A glycine is the most distinctive residue of this site: it offers no side chain, yet it sits in a helix between two bulky tyrosines. It belongs to our target, a hemerythrin family protein from Comamonadaceae, and our binder is a nanobody. All the structures and binding effects that follow come from computation rather than measurement.

Target: MNIEWKDSYLVGDGRIDSQHRHLFKLADLVVNAPDQNEFRLAAMQLYGYMRTHFADEEILMRTSNYPAYHEHQQLHNELLTRFNAISHSFAQGVWNKDEILAFMTTWLLEHIGQEDAKIAAYIRQQSP

Starting nanobody: QVQLQESGGGLVQAGGSLRLSCAKSGRSFIIRAAGWFRQAPGKEREFVAAIGKDFGITNYADSVKGRFTILRDKGMNTAYLQMNSLEPEDTAVYYCAAYLYDEEEDEYKLFWGQGTQVTVSS

Numbering runs sequentially along each chain, without an antibody scheme. Each trial alters the template, meaning the best nanobody so far, and is compared with it.

## Trial 1: position 55

Problem: Does changing Phe55 to Val weaken the interaction with the target?

Solution: Yes, the predicted interaction weakens. In CDR2, Phe55 rests against the target's Arg51 and Thr52, while valine keeps no steady contact, probably for lack of reach. Nearby Asp54 trades the target's Gly48 and Thr52 for a salt bridge to Arg51, and the binder's Ala33 gains a backbone hydrogen bond to the target's Gln45. We keep phenylalanine.

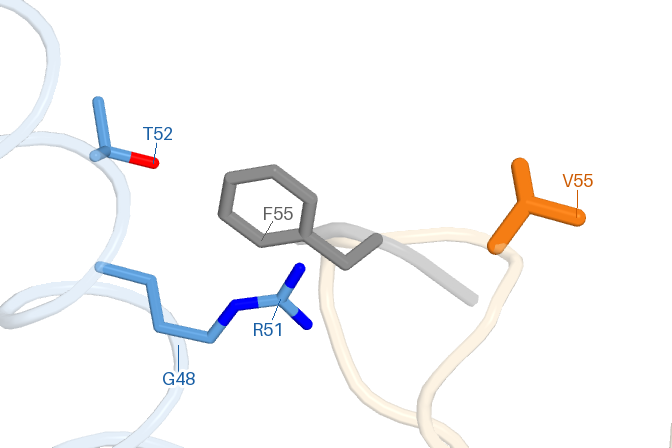
Phe55 to Val beside the target's Gly48, Arg51 and Thr52, with the old side chain gray, the new one orange and target residues blue. Throughout, dashed lines are the polar contacts of just the one model drawn; the text follows the consensus of the predictions, so the two can differ.

## Trial 2: positions 35, 54 and 110

Problem: Tell me whether Gly35 to Tyr, Asp54 to His and Leu110 to Ser together affect binding.

Solution: They seem to: predicted binding weakens sharply. In the template, Gly35 grazes the target's Leu41, Asp54 hydrogen bonds to its Thr52, and Leu110 lies against its Glu38. The variant cannot be placed reliably, so we can neither read new contacts nor blame one change. None is kept.

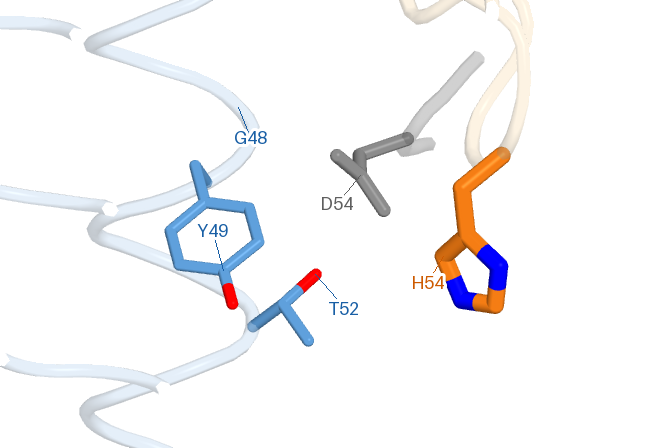
Asp54 to His, overlaid on the earlier pose, near the target's Gly48, Tyr49 and Thr52.

## Trial 3: position 57

Problem: Determine whether binding rises after Ile57 to Leu.

Solution: No, predicted binding stays about flat. Both isomers nestle against the target's Met44 and Tyr47, suggesting that this hydrophobic patch tolerates either branching pattern. Isoleucine stays.

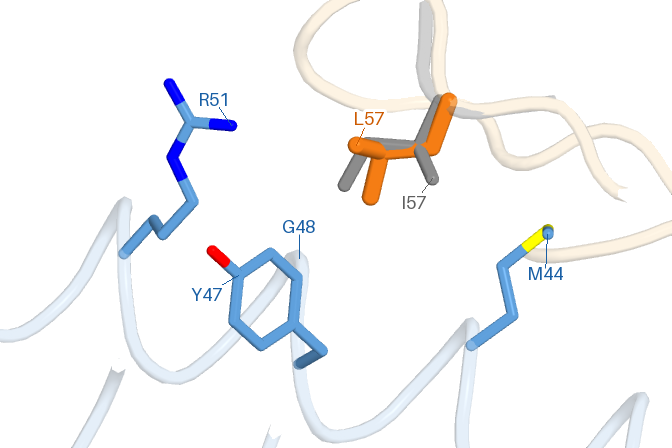
Ile57 to Leu among the target's Met44, Tyr47, Gly48 and Arg51.

## Trial 4: position 54

Problem: Tell me what Asp54 to Thr does to affinity.

Solution: It lowers predicted affinity greatly. Aspartate sits against the target's Gly48 and hydrogen bonds to Thr52; with threonine, no trustworthy pose emerges. An uncharged, branched side chain may be a poor substitute for a carboxylate so close to the helix. The template stands.

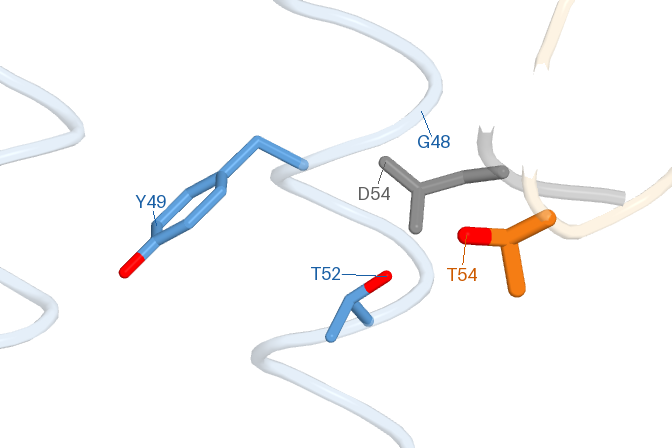
Asp54 to Thr near the target's Gly48, Tyr49 and Thr52.

## Trial 5: position 50

Problem: Does Ala50 to Glu weaken the interaction?

Solution: No, the modelled interaction is essentially unaffected. Glutamate preserves this CDR2 position's contact with the target's Met44 and adds a salt bridge to Arg40. The binder's Ile57 picks up the target's Arg51, while Asp54 leaves Gly48. Stripping water from the charges may cost what pairing them earns. We retain alanine.

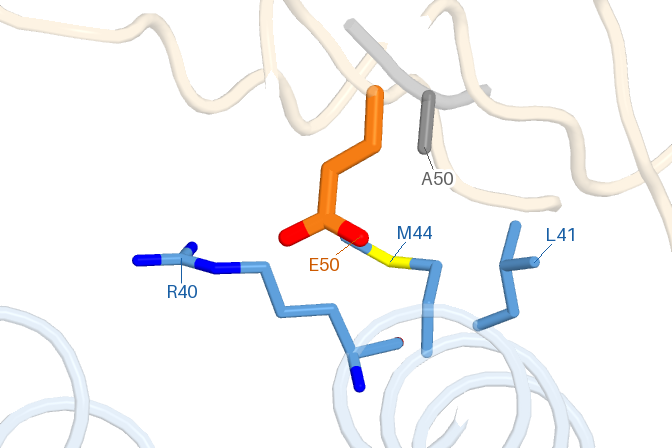
Ala50 to Glu beside the target's Arg40, Leu41 and Met44.

## Trial 6: position 54

Problem: Tell me whether Asp54 to Ser affects binding.

Solution: It seems to: computed binding weakens. Serine only brushes the target's Thr52, giving up aspartate's hydrogen bond and its contact with Gly48. Taken with threonine, this suggests that a short hydroxyl side chain cannot replace the carboxylate. Aspartate remains.

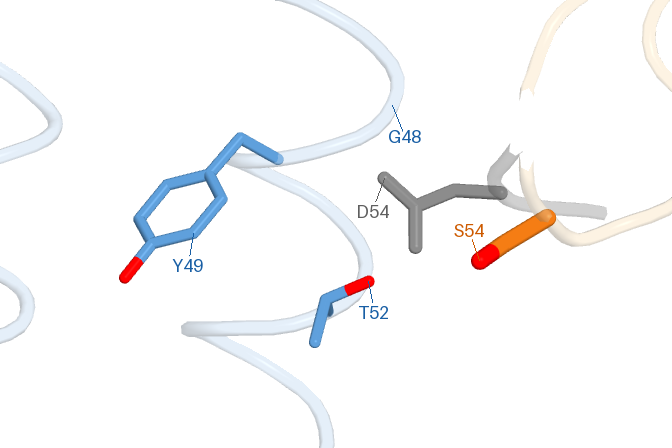
Asp54 to Ser near the target's Gly48, Tyr49 and Thr52.

## Trial 7: position 99

Problem: Determine whether binding rises after Tyr99 to Phe.

Solution: No, it is predicted to fall. This CDR3 tyrosine meets the target's Leu29, Leu41, Ala42 and Gln45. Phenylalanine loses Leu41, and the binder's Asp54 loses its hydrogen bond to the target's Thr52. The missing hydroxyl has no evident hydrogen-bond partner on the target, so altered packing is the likelier cause. We discard the change.

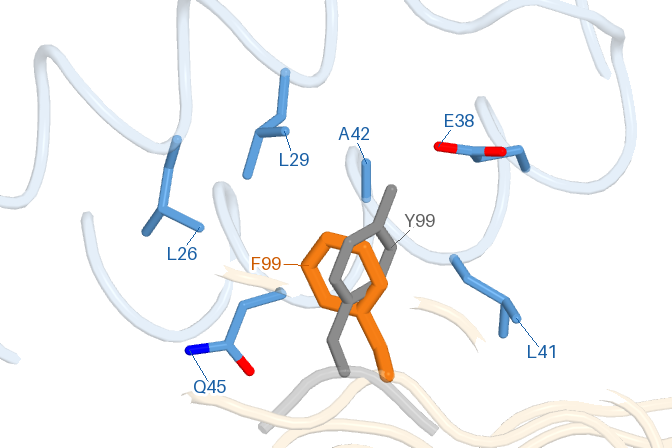
Tyr99 to Phe among the target's Leu29, Leu41, Ala42 and Gln45.

## Trial 8: positions 32, 54 and 106

Problem: Tell me what Arg32 to Lys, Asp54 to Gln and Asp106 to Leu do to affinity.

Solution: They lower predicted affinity steeply. In the template, Arg32 of CDR1 lies along the target's Gln45 and Tyr49, Asp54 bonds to its Thr52, and Asp106 of CDR3 forms a salt bridge with its Lys25. The variant has no dependable pose. Removing both carboxylates may be responsible, though the changes cannot be separated. All are dropped.

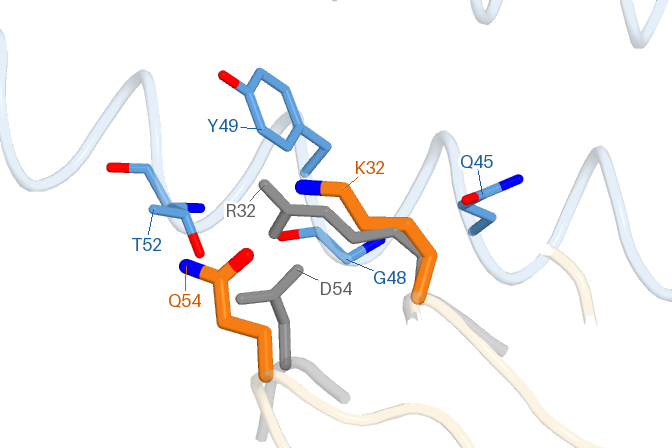
Asp54 to Gln and Arg32 to Lys, overlaid on the earlier pose, near the target's Gln45, Gly48, Tyr49 and Thr52.

## Trial 9: positions 52, 55 and 107

Problem: Do Gly52 to Val, Phe55 to Ile and Glu107 to Asp weaken the interaction?

Solution: No, the predicted interaction tightens. Where Gly52 hardly reaches the target's Met44, valine presses against both Met44 and Gln45, plausibly filling a gap. Ile55 keeps the target's Arg51 but releases Thr52, and neither acid at 107 makes steady contact. The binder's Ala33 gains the target's Leu41 as Phe37 loses it, and Ile57 leaves Met44. Credit belongs to the set, which becomes the template.

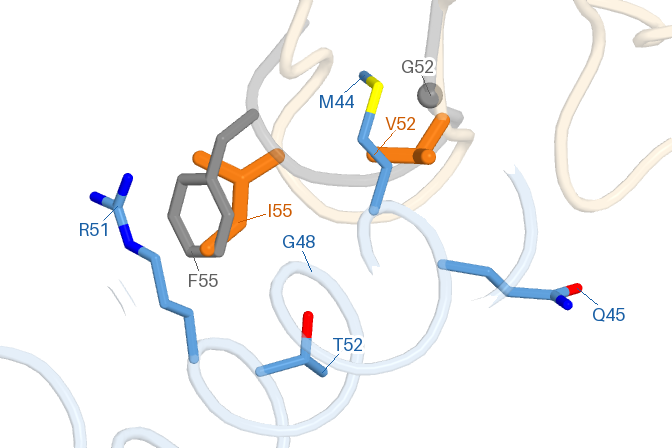
Phe55 to Ile and Gly52 to Val along the target's Met44, Gln45, Gly48, Arg51 and Thr52.

## Trial 10: positions 32, 50 and 101

Problem: Tell me whether Arg32 to Leu, Ala50 to Leu and Tyr101 to Gly affect binding.

Solution: They seem to: modelled binding becomes far weaker. Position 32 only skims the target before and after. Leu50 extends beyond the target's Met44 to Arg40 and Leu41, but Gly101 abandons tyrosine's contact with His22. The binder's Asn59, Asp106 and Tyr108 also lose, respectively, Met44, a backbone hydrogen bond to Lys25, and Gln45. Glycine may loosen CDR3, though it is not tested alone. The template stays.

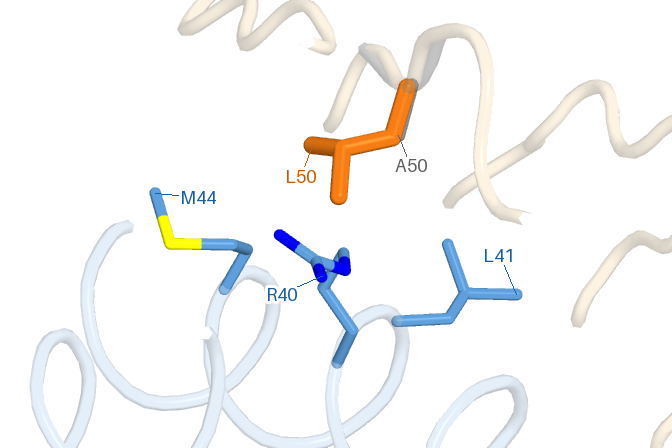
Ala50 to Leu beside the target's Arg40, Leu41 and Met44.

## Trial 11: positions 54, 98 and 101

Problem: Determine whether binding rises after Asp54 to Pro, Ala98 to Val and Tyr101 to Arg.

Solution: No, predicted binding falls a long way. Proline's side chain cannot hydrogen bond to the target's Thr52, and it lacks aspartate's close fit against Gly48 and Tyr49. Val98 loses alanine's faint touch on the target's Leu41. Arg101 still meets the target's His22, but the binder's Tyr108 slips off Lys25. The result fits the earlier losses at 54 without isolating that position. We keep none.

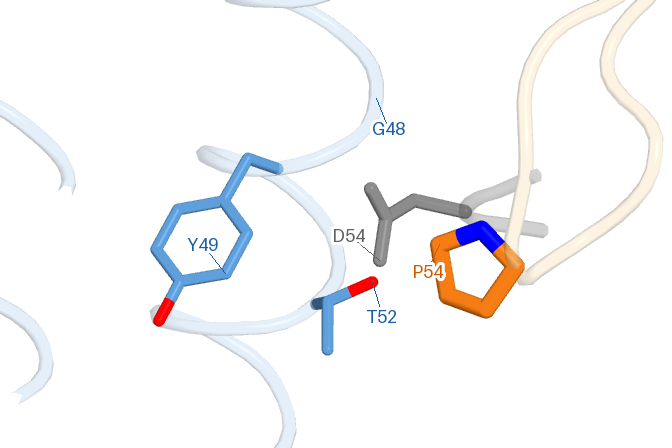
Asp54 to Pro near the target's Gly48, Tyr49 and Thr52.

## Trial 12: position 99

Problem: Tell me what Tyr99 to Val does to affinity.

Solution: It raises predicted affinity. Valine gives up the target's Ala42 but holds Leu29, Gln45 and Leu41, the residue phenylalanine loses in the earlier template. The binder's Ile55, Leu110 and Trp112 gain the target's Gly48, Leu41 and Asn37, respectively, while Ala33, Asp54 and Tyr108 release Gln45, Gly48 and Leu29. A compact side chain that still reaches Leu41 may let the surfaces settle together differently. Val99 joins the template.

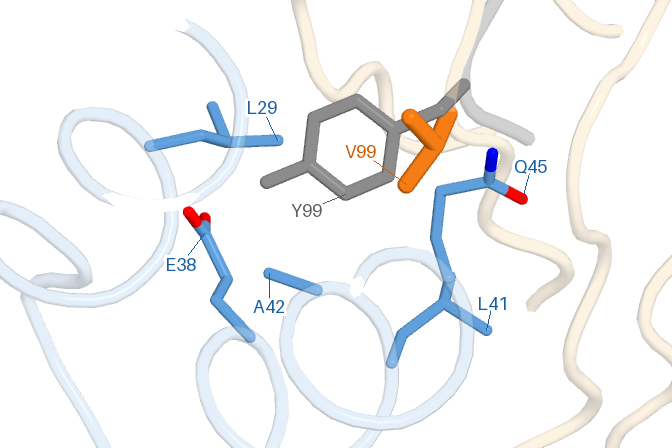
Tyr99 to Val among the target's Leu29, Leu41, Ala42 and Gln45.

## Trial 13: positions 32, 34 and 55

Problem: Do Arg32 to Lys, Ala34 to Asp and Ile55 to Val weaken the interaction?

Solution: No, the computed interaction is about the same. Lysine takes over arginine's contact with the target's Gln45, and position 34 remains marginal to its Leu41. Val55 loosens from the target's Gly48 and Arg51, but the binder's Ile57 picks up Arg51. That may compensate for the lost reach, which proves costly in the first trial. The template is unchanged.

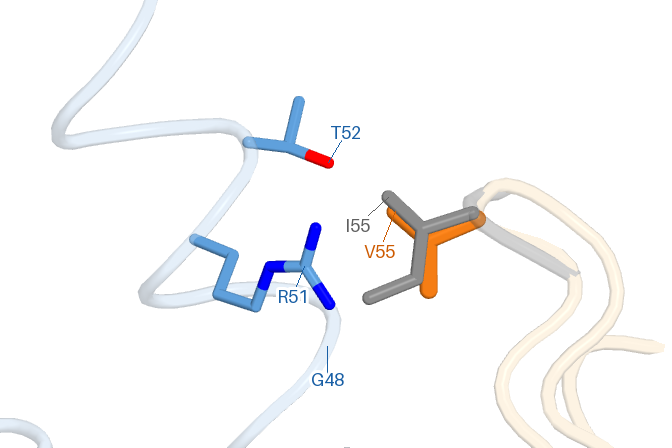
Ile55 to Val near the target's Gly48, Arg51 and Thr52.

## Trial 14: positions 35, 101 and 110

Problem: Tell me whether Gly35 to Ser, Tyr101 to Ala and Leu110 to Phe affect binding.

Solution: They seem to: predicted binding drops heavily. Ser35 firms up a slight contact with the target's Leu41, and Phe110, like leucine, covers Glu38 and Leu41. Ala101 falls short of the target's His22. The binder also loses Asp106's salt bridge to Lys25, Arg45's backbone hydrogen bond to Asn37, and Val99's contact with Gln45. Shrinking 101 and adding bulk nearby are both plausible causes. Nothing carries forward.

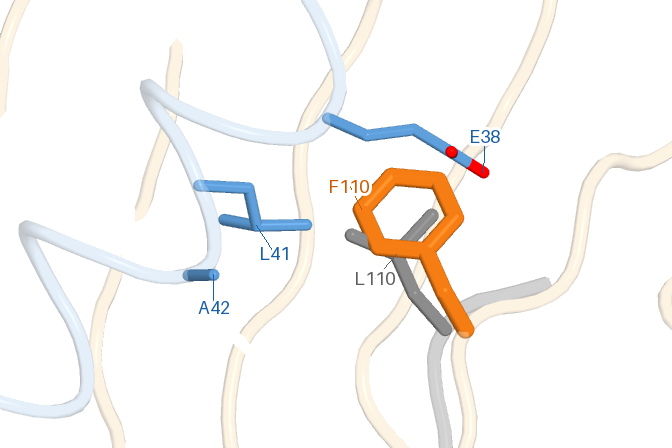
Leu110 to Phe beside the target's Glu38, Leu41 and Ala42.

## Trial 15: positions 97, 98 and 110

Problem: Determine whether binding rises after Ala97 to Trp, Ala98 to Phe and Leu110 to Lys.

Solution: No, it is predicted to fall sharply. Both alanines graze the target's Leu41; Trp97 now leans on it, while Phe98 makes no steady contact. Lys110 exchanges leucine's packing for a salt bridge to the target's Glu38. Asp54 regains the target's Gly48, Tyr49 and Thr52, but the binder's Arg32, Ala33 and Arg45 lose their holds on Gln45, Leu41 and Asn37. Added bulk may displace the binder. We keep the template.

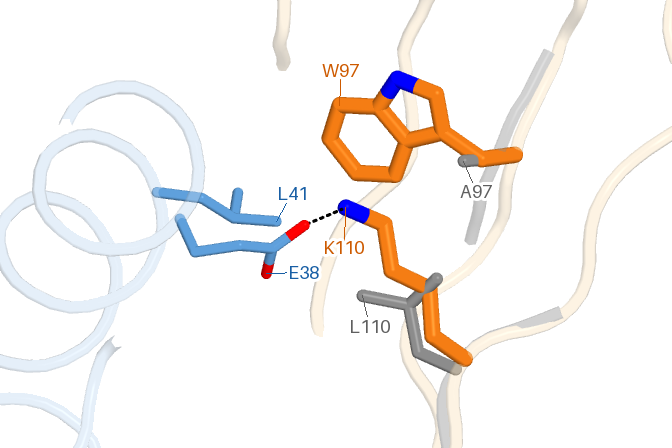
Leu110 to Lys and Ala97 to Trp near the target's Glu38 and Leu41, with the old binder overlaid on the new pose.

## Trial 16: positions 35, 52 and 108

Problem: Tell me what Gly35 to Ile, Val52 to Asn and Tyr108 to Thr do to affinity.

Solution: They lower predicted affinity greatly. The template's Gly35 lies near the target's Leu41, Val52 covers its Met44, and Tyr108 hydrogen bonds to its His22 while spanning Lys25 and Leu26. Crowding, added polarity or the lost ring could each matter, but no credible pose is available to tell us. All are set aside.

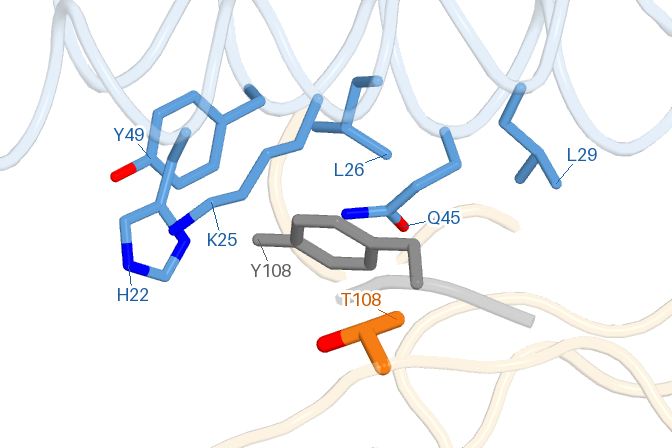
Tyr108 to Thr, overlaid on the earlier pose, near the target's His22, Lys25, Leu26 and Leu29.

## What the target wants

The best design comes from trial 12 and carries Gly52 to Val, Phe55 to Ile, Glu107 to Asp and Tyr99 to Val. It is predicted to bind far better than the start, with a confidently modelled interface.

Final nanobody: QVQLQESGGGLVQAGGSLRLSCAKSGRSFIIRAAGWFRQAPGKEREFVAAIVKDIGITNYADSVKGRFTILRDKGMNTAYLQMNSLEPEDTAVYYCAAVLYDEEEDDYKLFWGQGTQVTVSS

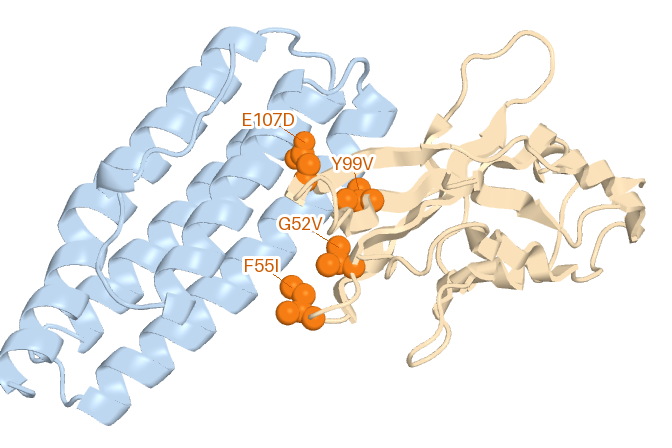
The final complex, with the target pale blue, the binder pale orange and side chains that differ from the start as orange spheres.

The predictions favor modest hydrophobic side chains over the target's Leu29, Leu41 and Met44: Val99, the only improvement isolated, along with Val52 and Leu110. Position 55 appears to want enough length to reach the target's Arg51, and 57 accepts isoleucine or leucine against its Tyr47.

Around this center, they favor keeping Tyr101 and Tyr108 at the target's His22 and Asp106 at its Lys25, although these are tested only in combinations. Framework residues Phe37, Arg45, Phe47 and Trp112 cover the target's Asn37, Glu38 and Arg40.

Above all, the predictions discourage replacing Asp54: every variant lacking it fares worse, even though it is not among the final design's firm contacts. They also disfavor combinations that enlarge positions 35, 97 or 98 near the target's Leu41, and they show no reward in the variants that add salt bridges to its Arg40 or Glu38.